The target is an Lrp/AsnC family transcriptional regulator from unclassified Candidatus Bathyarchaeota, possibly a single domain of it.

Target sequence: MKVSVYILIQTKIGEAWNVAKKVIEMKGVKMAHAVTGIYDVIAYAELDTLEEIKNLITELHTLKGVEKTHTAVSF

Starting antibody Fv, numbered sequentially along each chain: VH: QVQLQESGPGLVKPSQTLSLTCSFSGFSLDDSSYSVGWIRQPSGKGLEWLAHIGRSGTTYYNPSLKSRLTISKDTSKNQVSLKITSVTAADTAVYFCARFRLAYYKINDWGQGTLVTVSS VL: DIQMTQSTSSLSASVGDRVTITCRASQDIDDGLSWYQQKPGKAVKLLIYYATNLQSGVPSRFSGSGSGTDYTLTISSLQQEDFATYFCLQTGFDESTFGQGTKLEIK

Here is the predicted structure of the unmutated complex.
Amino acid sequence: MKVSVYILIQTKIGEAWNVAKKVIEMKGVKMAHAVTGIYDVIAYAELDTLEEIKNLITELHTLKGVEKTHTAVSF
Amino acid sequence: QVQLQESGPGLVKPSQTLSLTCSFSGFSLDDSSYSVGWIRQPSGKGLEWLAHIGRSGTTYYNPSLKSRLTISKDTSKNQVSLKITSVTAADTAVYFCARFRLAYYKINDWGQGTLVTVSS
Amino acid sequence: DIQMTQSTSSLSASVGDRVTITCRASQDIDDGLSWYQQKPGKAVKLLIYYATNLQSGVPSRFSGSGSGTDYTLTISSLQQEDFATYFCLQTGFDESTFGQGTKLEIK
């Protein structure tokens, strides 16, 4: 049974498309889009464990252009 | 025990298309944060990155060679292929398949390489 | 269009020496740099990633330093098995670029 998570990402100015293109390559990520509004990228992922979600978030913060992330785990 | 193995023609005539296949094991593109790609090295010269492809199917090409390169994958076979059109003697090189971890800015694993000679 | 320059193409040293190999980027690459070792007949080996991180299984005599445009690989006490060619690589968003390589030869 997979754990569903939504990840809201703030990027450096001009980096939203670049970040979205890298985020879609990450394990468990099903979609990633550059968006308008207060966030710059929204991603959706499905992973097996909460530990894997922590690993995904850690990996996201190694990407150039990522400034902040907010994570919503679906019940 | 990640392994990557290159397969190629050995000898290609000028103006023909060079086709390379990388067969890999120990990971799957569908279930990983890795990309697989190609790097070449002409004899006595440096390394040149050519292309890579990830699980989404997004392709990345060396801009200086992009018009001649096509990278593709067959995920069910754990294979990645590269085609180079209109080859010349300048395309004679050892061709390496490699596994990229883009989030950590590194190339983790390299194949042994396969020599391709372009000769009339 | 990021170019990587290893200004020294060949370098001679003796076992036990401290060796530095440098790599310069044409623009700030924000530590997106890695170092590789190549020996004839062997697979290319990753040494250092993200400018300063030692890859698992690599001896601690190898270290990376630098930032911005200037990066350095250091071997603190050269061993017989360290004679090889060393490459830097920058990995950007859409492209990757190798330096020309530095061949480390026995004196």

All structures and binding effects described here are computed predictions rather than measurements.

## Round 1: VL F93Y

VL F93Y, in CDR-L3, is predicted to be neutral. The phenylalanine rests against target N18 and K22. Tyrosine keeps the N18 contact and adds hydrogen bonds to target E15, K22 and the K64 backbone, while VH T58 gains one to target E25. These bonds may only repay the cost of displacing water, and the starting design remains the running best.

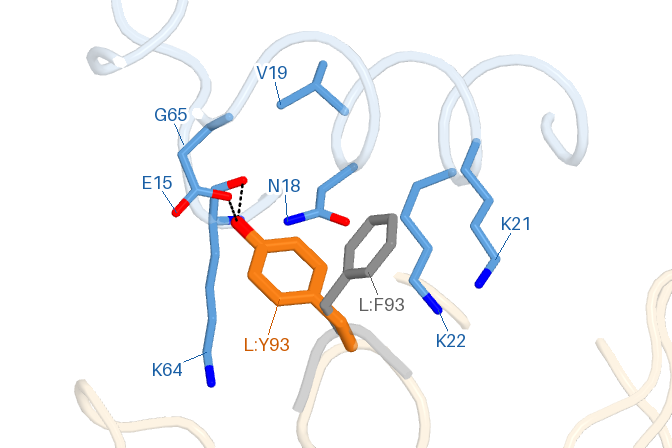
VL F93Y near target E15, N18, K22 and K64, with the old side chain gray, the new one orange and target residues blue. Here and below, any dashes link polar atoms that lie close in one sampled model; a bond that most other predictions lack is treated as absent in the text.

## Round 2: VL G92E

Predicted affinity hardly moves with VL G92E. The CDR-L3 glycine only grazes target K22 and K64, whereas glutamate forms a salt bridge with K64. VL D30 also meets that lysine, but VL T91 loses its backbone hydrogen bond to it, so gains and losses may cancel. The edit is dropped.

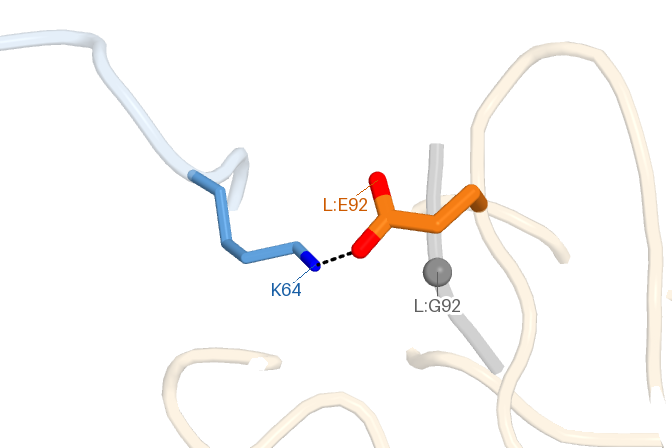
VL G92E beside target K64.

## Round 3: VH R55W

VH R55W is predicted to weaken binding greatly. This CDR-H2 arginine hydrogen-bonds to the backbone of target I24, M26 and V29, where a helix runs into a loop. Tryptophan cannot be placed reliably, probably because its rigid ring and single donor cannot serve several backbone carbonyls at once. Arginine stays.

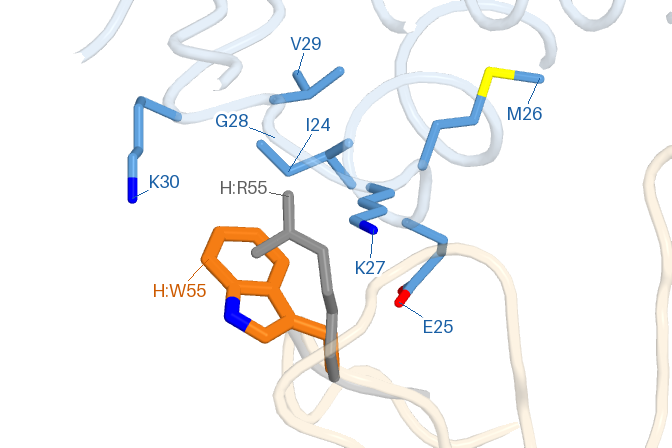
VH R55W laid onto the earlier design's pose, near target I24, E25, M26 and V29.

## Round 4: VH S32L

VH S32L comes out behind in the prediction and is discarded. The CDR-H1 serine only brushes target E25 and K27, yet with leucine the binding pose becomes uncertain. Such slight contacts do not explain the loss, though a bulky hydrophobic group may fit poorly at this polar edge.

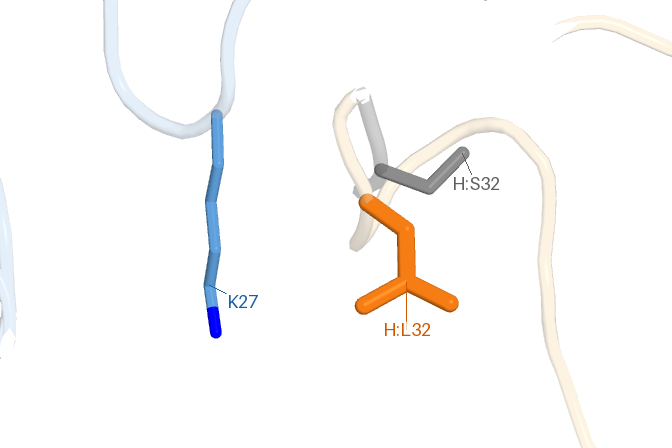
VH S32L beside target K27.

## Round 5: VL D30E

VL D30E leaves predicted binding about where it was. In CDR-L1, aspartate makes only glancing contact with target K12 and K64, and the longer glutamate reaches K12 for a salt bridge. An ion pair with a flexible loop lysine may be worth little in water. The running best is unchanged.

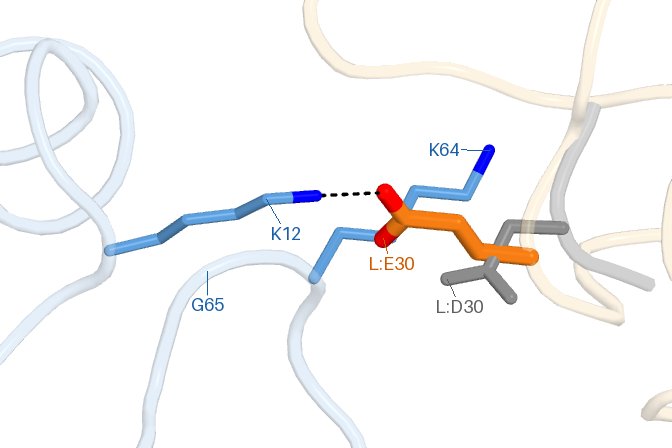
VL D30E near target K12, K64 and G65.

## Round 6: VH S56A

Predicted affinity increases with VH S56A, which becomes the running best. In CDR-H2, alanine still packs against target I24 and bonds through its backbone to target E25, giving up only the hydroxyl's bond to E25. Nearby VH T58 now packs against that glutamate and hydrogen-bonds to it through both backbone and side chain. Removing the hydroxyl may let this loop settle better against the helix.

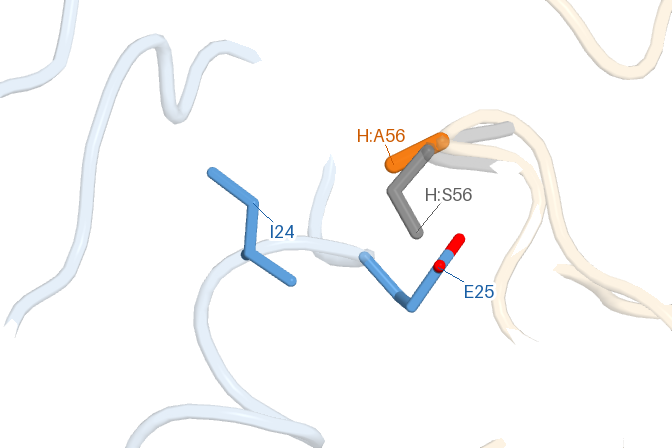
VH S56A beside target I24 and E25.

## Round 7: VH Y105F

VH Y105F is expected to hurt. The CDR-H3 tyrosine lies against target L63 and K64 and hydrogen-bonds to the K64 backbone. Phenylalanine keeps only the K64 packing. Elsewhere, VH L102 leaves target E25 and VH S33 gains a bond to target E59. The hydroxyl seems to hold the ring against the target's loop, and tyrosine is retained.

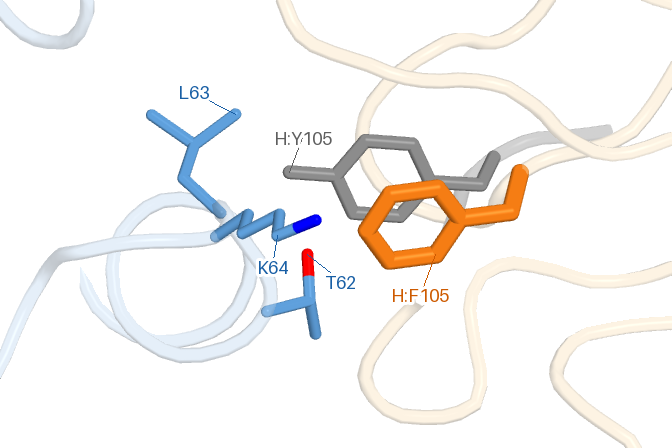
VH Y105F near target T62, L63 and K64.

## Round 8: VH S33V+A56T

VH S33V+A56T falls far behind in the prediction, and no dependable pose emerges. Valine removes the CDR-H1 hydroxyl that bonds to the target K27 backbone, while threonine puts a branched side chain against target I24. Either could be responsible, and neither is kept.

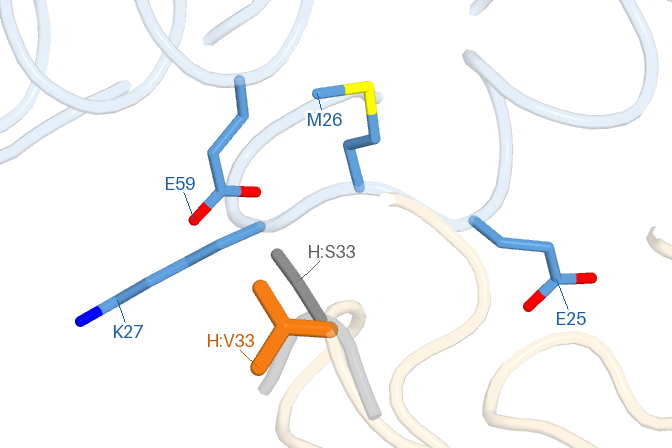
VH S33V near target E25, M26, K27 and E59.

## Round 9: VH S33D+R55K

VH S33D+R55K is predicted to be deleterious. Aspartate trades serine's bond to the target K27 backbone for packing on M26 and K27, and brings a negative charge close to target E59. Lysine still reaches the backbone of target I24 and V29 but lacks arginine's side-chain bonds to E25 and M26. VH T58 also loses its hold on E25. Both repulsion and lost bonds could contribute, and the pair is dropped.

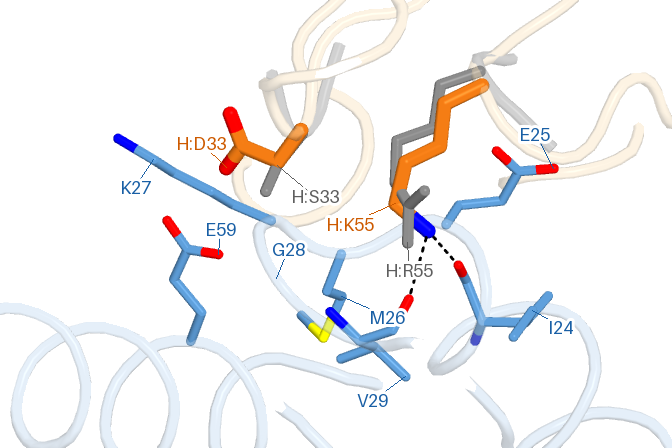
VH S33D+R55K near target I24, E25, M26, K27, V29 and E59.

## Round 10: VH A56K

VH A56K makes no appreciable difference to predicted affinity. Lysine preserves alanine's contacts and adds packing on target E25, without forming a salt bridge. VH Y105 also picks up contacts with target T62. There is apparently room for a long side chain here but little reward, so alanine stays.

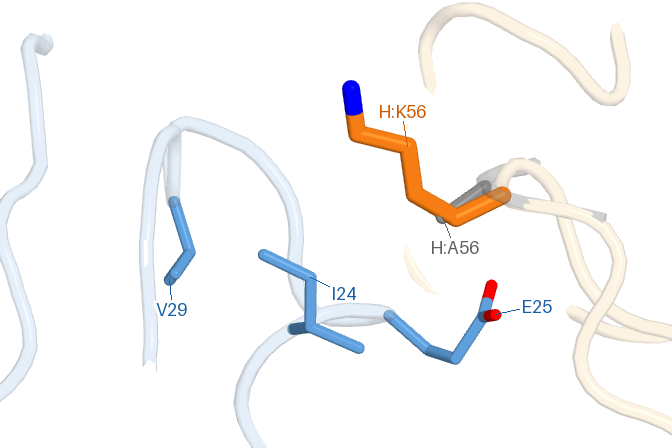
VH A56K near target I24, E25 and V29.

## Round 11: VH A56H + VL Y50L

The prediction puts VH A56H + VL Y50L level with the running best. Histidine keeps alanine's contacts, adds a hydrogen bond to the target I24 backbone and leans on target E25. In CDR-L2, tyrosine only skims target H61 and T62, and leucine has no lasting contact. The edits may be individually neutral or may offset each other, and neither is adopted.

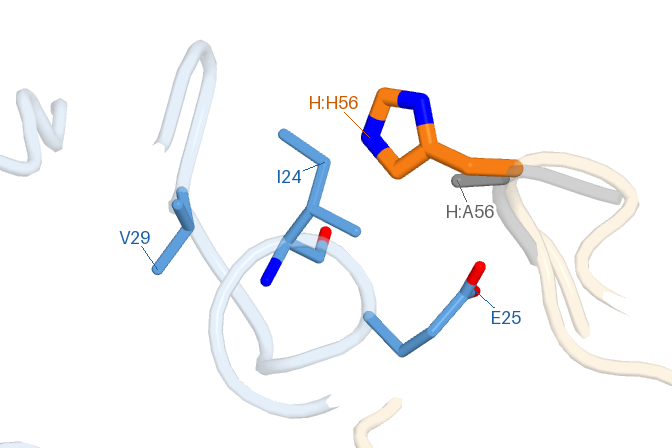
VH A56H near target I24, E25 and V29.

## Round 12: VH A56G + VL F93Y

Predicted affinity decreases sharply with VH A56G + VL F93Y, and the pair is discarded. The complex cannot be modelled with confidence. Glycine removes the side chain that meets target I24 and may loosen CDR-H2, while tyrosine alters the ring lying between target N18, K22 and K64. VL F93Y alone was neutral in round 1, which casts suspicion on glycine, although it is not tested separately.

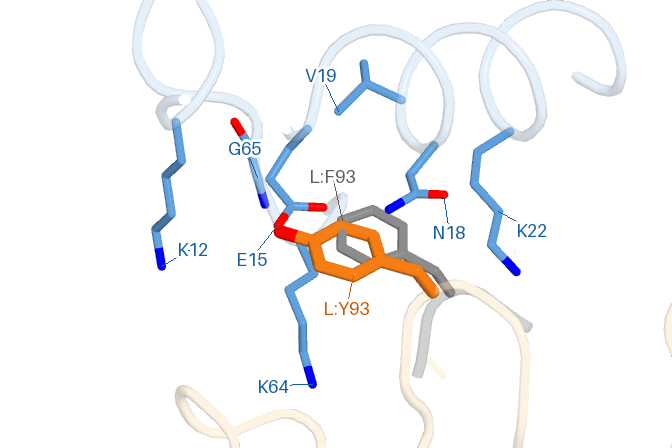
VL F93Y near target E15, N18, K22 and K64.

## Round 13: VH A103S

VH A103S is expected neither to help nor to hurt. Serine keeps the CDR-H3 alanine's packing on target E59, adds a hydrogen bond to it and bonds through its backbone to target T62. VH L102 loses contact with target E25, which may offset these gains. Alanine remains.

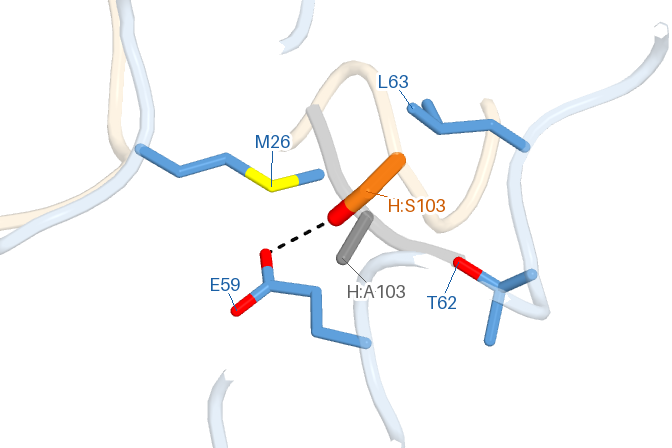
VH A103S near target M26, E59, T62 and L63.

## Round 14: VH R55A

VH R55A is predicted to be strongly deleterious and is not kept. In the running best, arginine bonds to the backbone of target I24, E25, M26 and V29. Alanine has no side-chain donor, and the pose becomes unreliable. Since a small replacement fares as poorly as tryptophan, the missing bonds are a likelier cause than crowding.

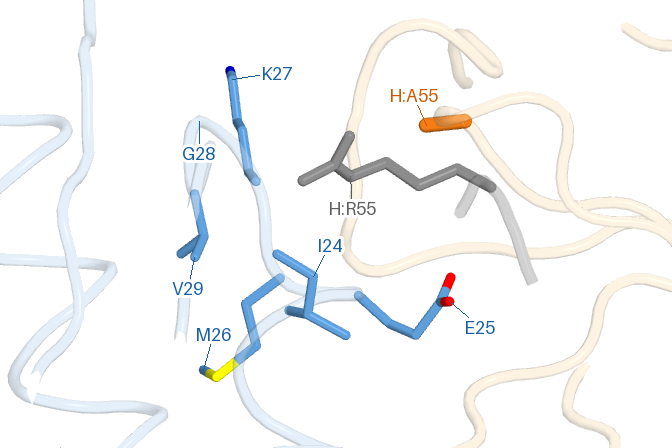
VH R55A near target I24, E25, M26 and V29.

## Round 15: VH D30S + VL F93Y

VH D30S + VL F93Y comes out ahead in the prediction, and both edits are carried forward. Neither aspartate nor serine at this CDR-H1 position holds a steady contact with the target. Tyrosine keeps phenylalanine's contacts with target E15, N18 and K64 and its backbone bond to K22, adds G65, and stops packing on V19 and K22. These shifts do not explain the gain. Removing a charge could act indirectly, but neither edit is tried alone on this background.

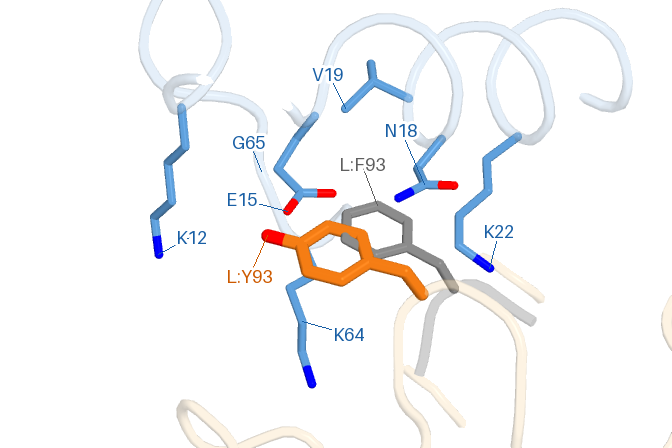
VL F93Y near target E15, N18, V19, K22, K64 and G65.

## Round 16: VL G92Y

VL G92Y is predicted to strengthen binding and joins the running best. Where glycine scarcely reaches the target, tyrosine packs against K64. VL Y50 also settles onto target T62, while VH S33 stops packing on target M26 and VH Y105 on target L63 and K64. Given glutamate's neutral result here, covering the lysine's hydrocarbon stem may be more useful than pairing with its charge.

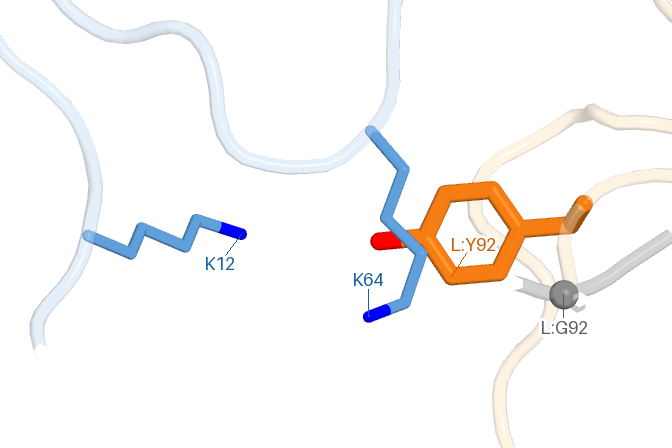
VL G92Y near target K12 and K64.

## Round 17: VH R55N

VH R55N is expected to hurt a great deal, and arginine is retained. No trustworthy pose is found. Asparagine can donate hydrogen bonds, but it is uncharged and probably too short to reach the target backbone from I24 to V29.

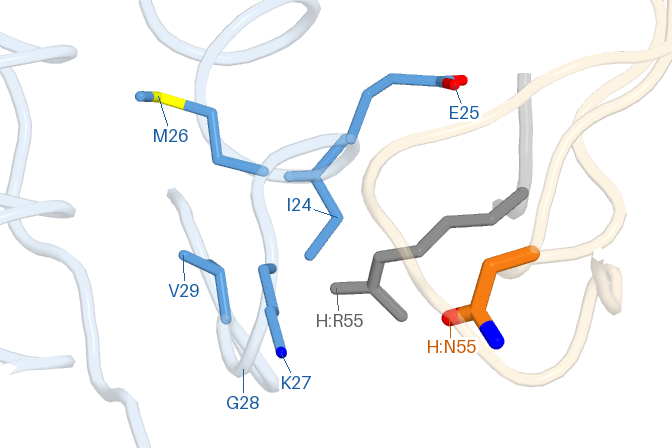
VH R55N near target I24, E25, M26 and V29.

## The resulting design

The best design is that of round 16, carrying VH D30S+S56A and VL G92Y+F93Y. Its predicted binding is far stronger than the starting design's, and its modelled interface is moderately confident.

Final sequences: VH: QVQLQESGPGLVKPSQTLSLTCSFSGFSLSDSSYSVGWIRQPSGKGLEWLAHIGRAGTTYYNPSLKSRLTISKDTSKNQVSLKITSVTAADTAVYFCARFRLAYYKINDWGQGTLVTVSS VL: DIQMTQSTSSLSASVGDRVTITCRASQDIDDGLSWYQQKPGKAVKLLIYYATNLQSGVPSRFSGSGSGTDYTLTISSLQQEDFATYFCLQTYYDESTFGQGTKLEIK

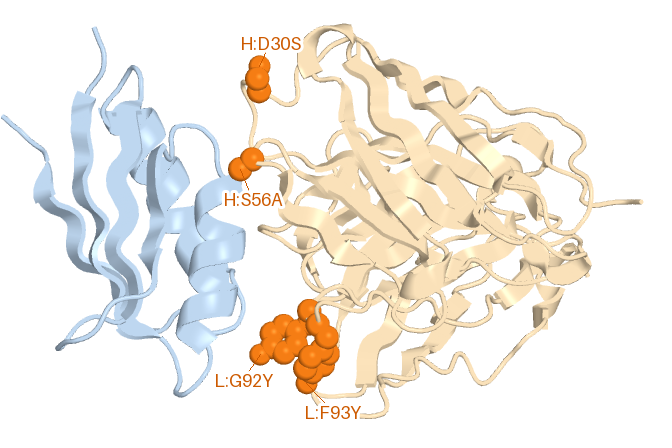
The whole final complex, with the target pale blue, the binder pale orange and side chains that differ from the start as orange spheres.

## What the predictions favor

At the target's helix end and loop from I24 to V29, the predictions favor arginine at VH 55, with its reach and multiple donors. Every design that replaces it falls behind. Alanine at VH 56 suits target I24, with lysine also tolerated, while VH T58 engages target E25 and VH S33 bonds to the target K27 backbone.

Around target E59, T62 and K64, the favored design uses a VH R101 salt bridge to E59, packing from VH A103 and Y104, and the hydroxyl of VH Y105 against the backbone. Tyrosines at VL 92 and 93 cover target K64, and VL D94 pairs with target K22. Extra salt bridges to target K12 or K64 bring no predicted gain.

The predictions argue against replacing VH R55, putting leucine at VH 32 or removing the VH Y105 hydroxyl. Valine or aspartate at VH 33 and glycine or threonine at VH 56 also call for caution, though that evidence comes only from paired edits.